# Reading a nanobody interface, mutant by mutant

Our target is RecQ-mediated genome instability protein 2.

Target sequence: MAVNPIKYLSKDLIDKPIPLDVWLQGTIEEVVGNNILIISDNFGKVKITKLESADGVVDTKSTYCCIIGVAVNTKGLPEVQATKFIDLSMQPQMKMSWETEVQEAQLLLQGKILPTIK

Starting nanobody: EVQLVESGGRLVRTGGSLRLSCAASGDNVSKMFLGWFRQAPGKEREVVAEIVPTGSVTWHADFVKGRFTISRDNAKNTVYLQMNSLKPEDTAVYYCAAADPYESLSDYAHWGQGTQVTVSS

Modelled complex:
Amino acid sequence: MAVNPIKYLSKDLIDKPIPLDVWLQGTIEEVVGNNILIISDNFGKVKITKLESADGVVDTKSTYCCIIGVAVNTKGLPEVQATKFIDLSMQPQMKMSWETEVQEAQLLLQGKILPTIK
Amino acid sequence: EVQLVESGGRLVRTGGSLRLSCAASGDNVSKMFLGWFRQAPGKEREVVAEIVPTGSVTWHADFVKGRFTISRDNAKNTVYLQMNSLKPEDTAVYYCAAADPYESLSDYAHWGQGTQVTVSS
Repeated sequence: MAVNPIKYLSKDLIDKPIPLDVWLQGTIEEVVGNNILIISDNFGKVKITKLESADGVVDTKSTYCCIIGVAVNTKGLPEVQATKFIDLSMQPQMKMSWETEVQEAQLLLQGKILPTIK
Repeated sequence: EVQLVESGGRLVRTGGSLRLSCAASGDNVSKMFLGWFRQAPGKEREVVAEIVPTGSVTWHADFVKGRFTISRDNAKNTVYLQMNSLKPEDTAVYYCAAADPYESLSDYAHWGQGTQVTVSS
């Protein structure tokens, strides 16, 4: 599958057309039924489903993660069906930079800034 | 089988408060996502709030801007919607709904018959 998922904050998903290939990070707030996560960032929450079919394994100690997947509902609590789960609990620097990473990625996609060249 | 019955809808004045209740019955209600939806005449049904099975995580639509609060009591199989600072645009039939995460992800398949909330000036 040649898919280029886009980095989003939870609030960015609201009312987006679906299906939408997404790249999210969030704090794990709740695990429901071993196959659903509720994750959060500073702007809202996302329901992550289909974890039994995703690459990666949710550990009971996991606190922060990256989700690659497909948004399938954006009209309420957004739902993303996971393709990949990445445990970031041991990488707190990833959490601290996420908002800036998303903002920069969105501006690059919109053509409002240029990539930094060195 | 899951059955949902809303109650508490009535006429209130602008700025008033109202608490809606939804009595749920059936197997495994405590393991379901619950939500409140509303539909005004001539408009599409819209999600107002959702709550996870344990009650620990909630979501609220921006148009209620901290005025409404969803909660649940699993001992009583009841979900609530506390509605404060009511506005005429909150006038609608309010529906309680349930989604079973083990059978249909994201799909609210069980619905109550609704309770009318009317907000007057």

Every structure and every effect on binding described here comes from computation rather than experiment.

## 1. K31E+T54S

We begin with K31E+T54S, numbering sequentially along each chain, and predicted affinity increases. In the nanobody's CDR1, neither Lys31 nor Glu31 keeps steady contact with the target. In CDR2, Thr54 hydrogen-bonds to the target's Glu30 and rests against it, while Ser54 keeps only the bond. The threonine methyl therefore looks dispensable, but the contacts don't explain the gain or tell us which mutation supplies it. The pair becomes our baseline.

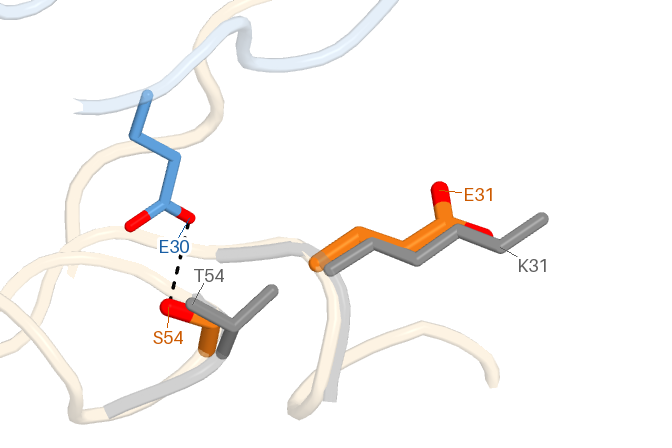
K31E+T54S with target Glu30, showing old side chains in gray, new ones in orange and the target in blue. Only one of the repeated predictions is pictured each time, with dashes for its possible hydrogen bonds; the discussion ignores those that don't recur across predictions.

## 2. F33N

Next comes F33N in CDR1, and the predicted effect is strongly negative. Phe33 lies against the target's Val32, Ile36, Ile38 and Lys47, a largely hydrophobic patch. With asparagine, the nanobody can't be placed reliably, probably because a small polar amide cannot cover that surface as the ring does.

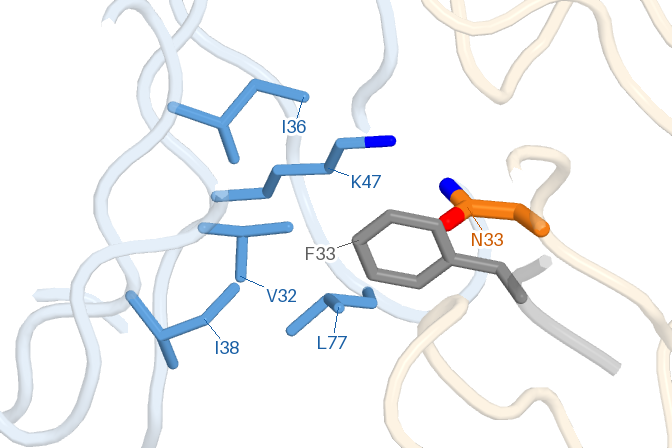
F33N among target Val32, Ile36, Ile38, Lys47 and Leu77.

## 3. E50F+L105I

E50F+L105I is predicted to be highly deleterious. In the baseline, CDR2's Glu50 hydrogen-bonds to the backbone of target Leu77. CDR3's Leu105 leans on target Thr49 and bonds through its own backbone to Lys47. The mutant has no dependable binding geometry. Phenylalanine cannot make the glutamate's bond, and isoleucine branches closer to the backbone than leucine, so either could be responsible.

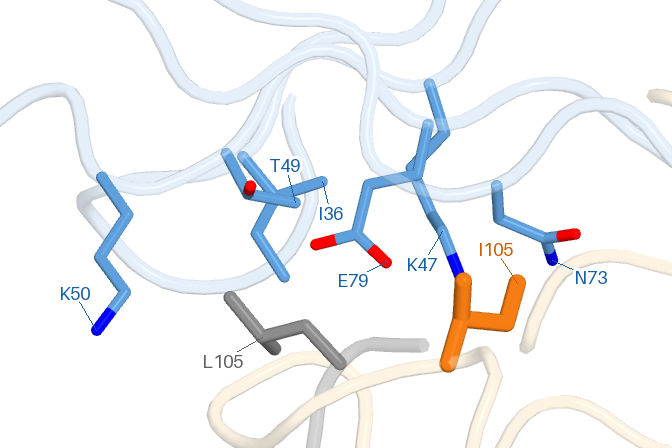
L105I laid onto the earlier pose, near target Ile36, Lys47, Thr49 and Glu79.

## 4. P101M+L105H

Within CDR3, P101M+L105H is predicted to be about neutral. Methionine meets target Val32, as proline does. His105 gives up the leucine's contacts with target Lys47 and Thr49 and only grazes Glu79 and Gln81, while the nanobody's Ser104 gains a backbone hydrogen bond to Gln81. Perhaps these changes offset one another. We carry neither mutation forward.

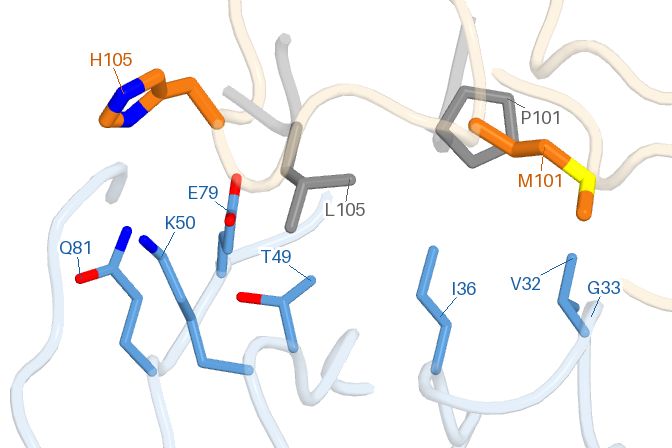
P101M+L105H with target Val32, Thr49, Glu79 and Gln81.

## 5. T58S

With T58S in CDR2, predicted affinity is essentially unchanged. Thr58 only brushes target Lys45, whereas Ser58 makes a backbone hydrogen bond to it. Threonine makes that same bond in the starting design, so the contact seems not to depend on the methyl group. The baseline keeps Thr58.

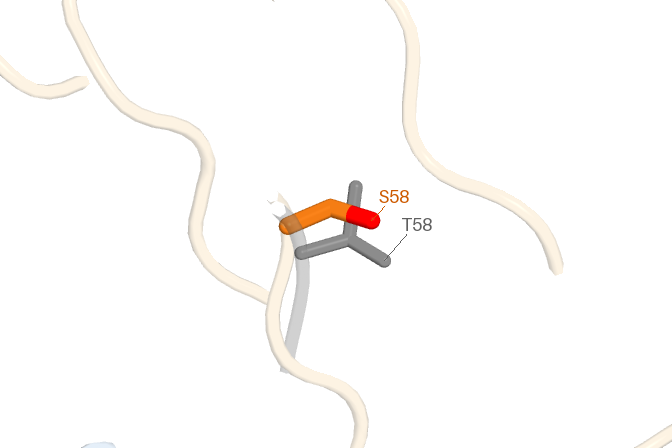
T58S, with no target residue near enough to draw.

## 6. S54D

Now take S54D, also in CDR2: predicted affinity decreases sharply. The serine hydroxyl hydrogen-bonds to target Glu30. A charged aspartate cannot donate that bond, and it would bring one carboxylate up against another. That repulsion is a likely reason why no convincing complex emerges.

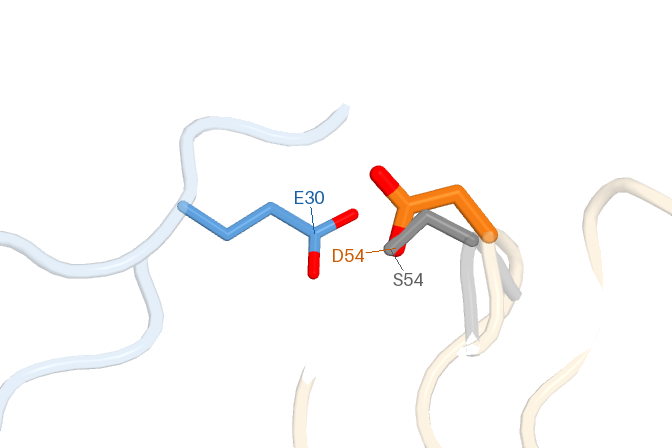
S54D beside target Glu30.

## 7. V57A+T58S

For the CDR2 pair V57A+T58S, the predicted effect is strongly negative. Val57 sits against target Ile38 and Lys45, with Thr58 just skimming Lys45, and the mutant's position on the target is uncertain. Since T58S alone is about neutral, suspicion falls on alanine, which lacks the valine's two branching methyl groups.

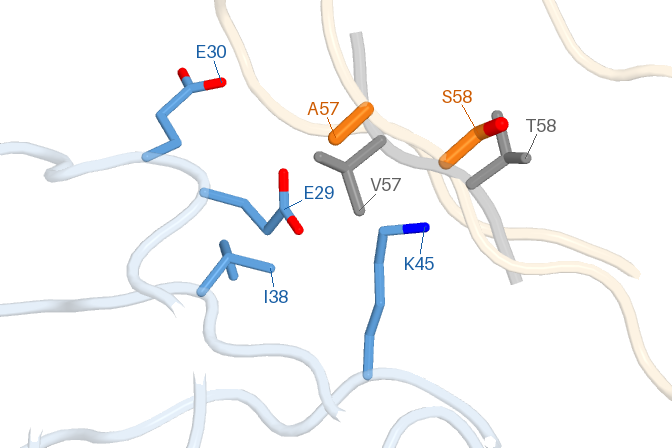
V57A+T58S with target Glu29, Glu30, Ile38 and Lys45.

## 8. V57G

V57G, on its own, is predicted to be severely deleterious. Glycine leaves no side chain to meet target Ile38 and Lys45, and we get no trustworthy arrangement of the complex. Added flexibility in CDR2 may contribute, but lost hydrophobic packing would account for both glycine and alanine.

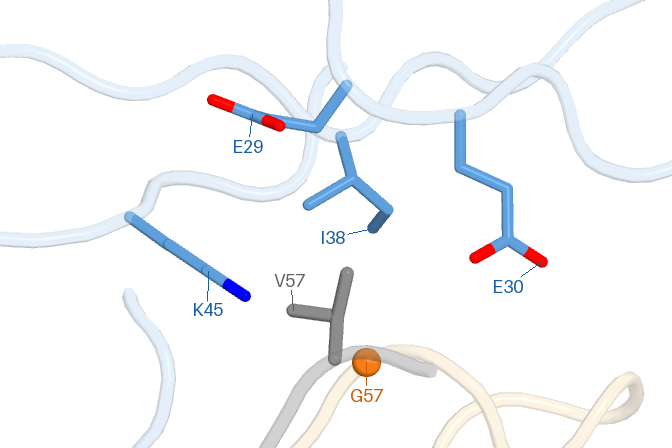
V57G facing target Glu29, Glu30, Ile38 and Lys45.

## 9. V52Y

What about V52Y in the same loop? Predicted affinity decreases steeply. Val52 nestles against target Ile38, which the nanobody's Phe33 and Val57 also touch. The mutant can't be positioned with confidence, but we can infer that this shared space has little room for a tyrosine ring.

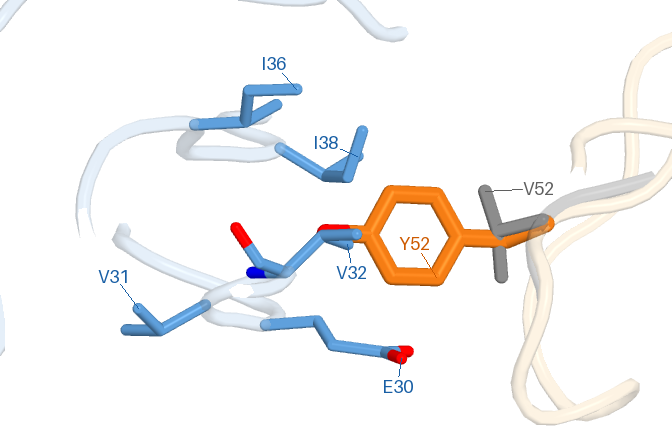
V52Y laid onto the earlier pose, with target Glu30, Val32, Ile36 and Ile38.

## 10. P53W+L105Y

P53W+L105Y has a large negative predicted effect. In the baseline, CDR2's Pro53 rests on target Val32, and CDR3's Leu105 engages Lys47 and Thr49. With bulky aromatics at both sites, no reliable binding mode appears. Crowding is plausible, as is losing proline's restraint on the loop, but we can't separate the two mutations.

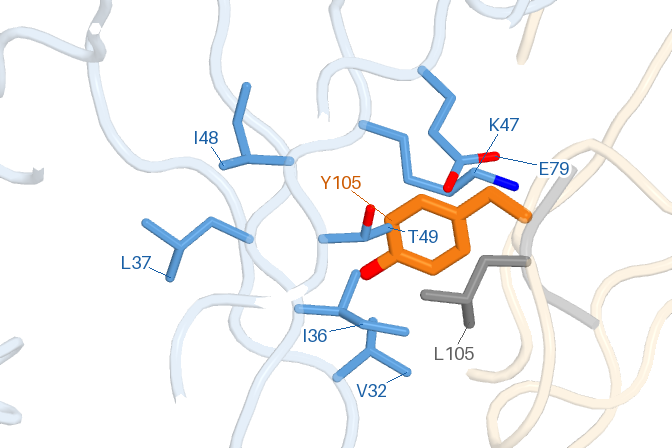
L105Y laid onto the earlier pose, near target Ile36, Lys47, Thr49 and Glu79.

## 11. V57Y+Y102F

With V57Y+Y102F, predicted affinity decreases greatly. The baseline has Val57 against target Ile38 and Lys45, and CDR3's Tyr102 against target Gly33; the mutant's contacts are too uncertain to read. Y102F removes just a hydroxyl, whereas V57Y puts a large ring in place of a compact side chain. That makes position 57 the likelier cause, though it isn't isolated here.

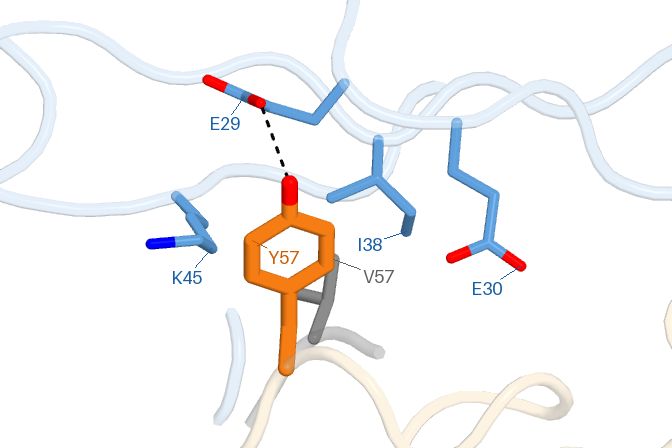
V57Y with target Glu29, Glu30, Ile38 and Lys45.

## 12. Y108N

Y108N, in CDR3, is predicted to be beneficial. Neither tyrosine nor asparagine holds a steady target contact here, so look at the rest of the loop. Pro101 and Glu103 gain backbone hydrogen bonds to target Lys47, and Tyr102 settles against target Ile36 as the nanobody's Phe33 loses touch with it. The effect seems indirect, perhaps a change in how CDR3 lies against the target. Asn108 joins the baseline.

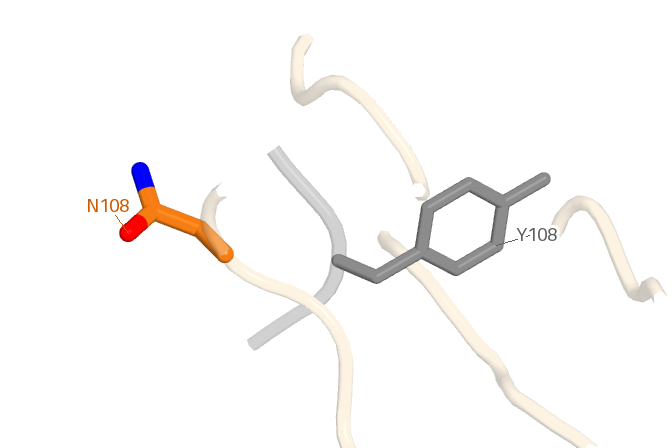
Y108N, with no target residue close enough to show.

## 13. T58S+Y102G

For T58S+Y102G, the predicted effect is positive. Tyr102 hydrogen-bonds to target Asn35 and lies against Asn35 and Ile36. Glycine gives up that packing but bonds to Asn35 through its backbone. At position 58, the current baseline's backbone bond to target Lys45 fades to a glancing touch.

Notice that the nanobody also shifts on the target. Its Phe33 regains Ile36, its Val52 reaches Glu30, and its Glu50 trades the bond to Leu77's backbone for a salt bridge with Lys47. Meanwhile, framework Val47 leaves target Gly76, and Pro101 leaves target Val32. Removing the ring may allow this reseating, although T58S's earlier neutrality comes from a different baseline. Both mutations go forward.

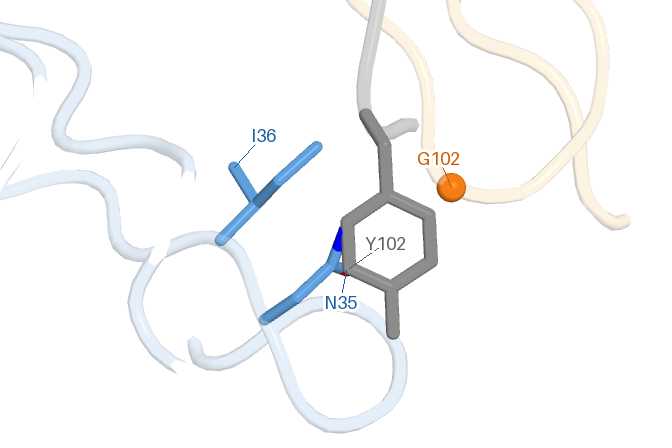
Y102G with target Asn35 and Ile36, the old binder laid onto the new pose.

## 14. F33W+S104K

F33W+S104K is predicted to be strongly deleterious. Phe33 covers the target's hydrophobic patch, and CDR3's Ser104 now hydrogen-bonds to target Lys47 and Glu79. The mutant yields no credible placement. Tryptophan may be too large for the patch, or lysine may disrupt the serine's bonds and bring a positive charge close to Lys47.

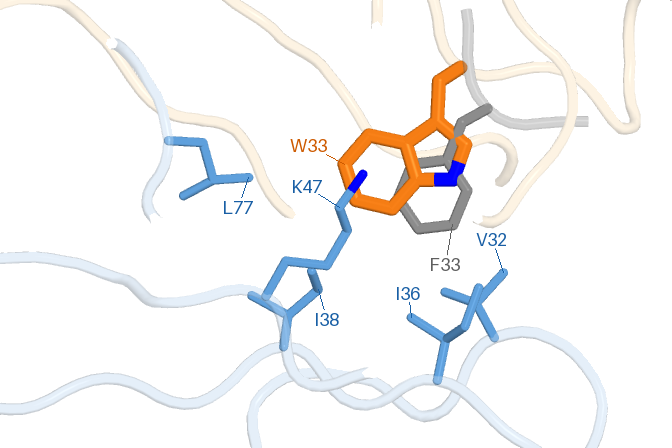
F33W among target Val32, Ile36, Ile38, Lys47 and Leu77.

## 15. S54Y+L105Y

Turning to S54Y+L105Y, we see predicted affinity decrease sharply. Ser54 bonds to target Glu30, while Leu105 by now only grazes target Lys47. Tyrosine has a hydroxyl too, but at position 54 it would probably overshoot the glutamate. With the mutant's geometry unresolved, a clash from Tyr105 also remains possible.

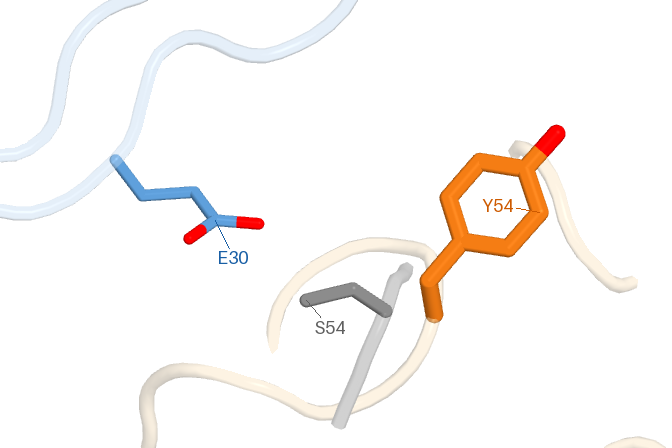
S54Y laid onto the earlier pose, beside target Glu30.

## 16. F33T+E103M

The predicted effect of F33T+E103M is strongly negative. Where Phe33 spans target Val32, Ile36, Ile38 and Lys47, threonine scarcely reaches Val32. CDR3's position 103 just brushes target Ile36, whether glutamate or methionine. Lost aromatic packing is the natural reading and agrees with F33N, though E103M may contribute.

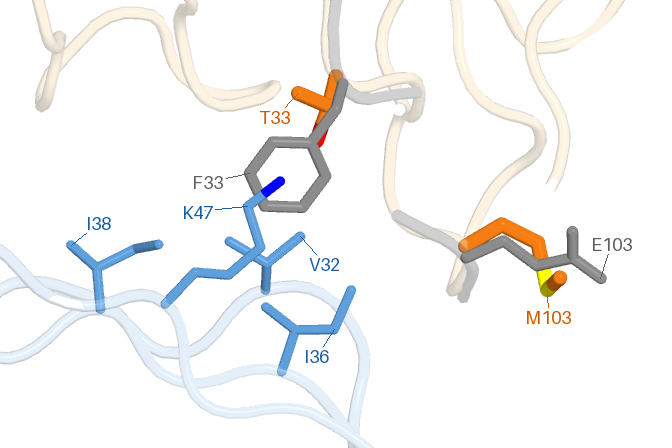
F33T+E103M with target Val32, Ile36, Ile38 and Lys47.

## What this target wants from a binder

Our best design is mutant 13, which carries K31E+T54S+T58S+Y102G+Y108N. Its modelled interface is confident, and its predicted affinity is far above that of the start.

Final sequence: EVQLVESGGRLVRTGGSLRLSCAASGDNVSEMFLGWFRQAPGKEREVVAEIVPSGSVSWHADFVKGRFTISRDNAKNTVYLQMNSLKPEDTAVYYCAAADPGESLSDNAHWGQGTQVTVSS

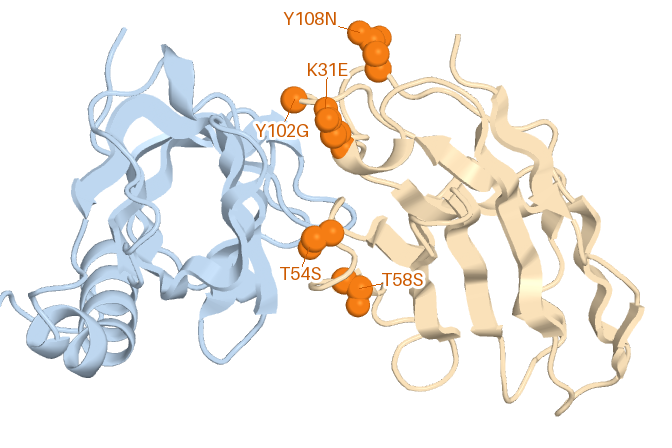
The whole final complex, with the target in pale blue, the nanobody in pale orange and side chains that differ from the start as orange spheres.

So what should we take away? The predictions favor a closely fitted hydrophobic core over the target's strand residues Val32, Ile36 and Ile38. The nanobody supplies it with a phenyl ring at 33, compact valines at 52 and 57, and proline at 53. Its Trp59 covers the target loop at Gly76 and Leu77, though no mutant tests that contact.

Around this core, they favor matched polar partners. The nanobody offers small hydroxyls at 54 and 56 to Glu30, a carboxylate at 50 to Lys47, and serines at 104 and 106 to Glu79. In CDR3, the favored design has glycine at 102, bonding to target Asn35 through its backbone, and asparagine at 108, which appears to help without a steady target contact of its own.

Finally, the predictions argue against a small polar residue at 33, a trimmed side chain at 57, tyrosine at 52 and a negative charge at 54. Larger aromatics at 33, 50, 53, 54, 57 and 105 also fare poorly, but only ever alongside a second mutation, so treat those warnings as less certain.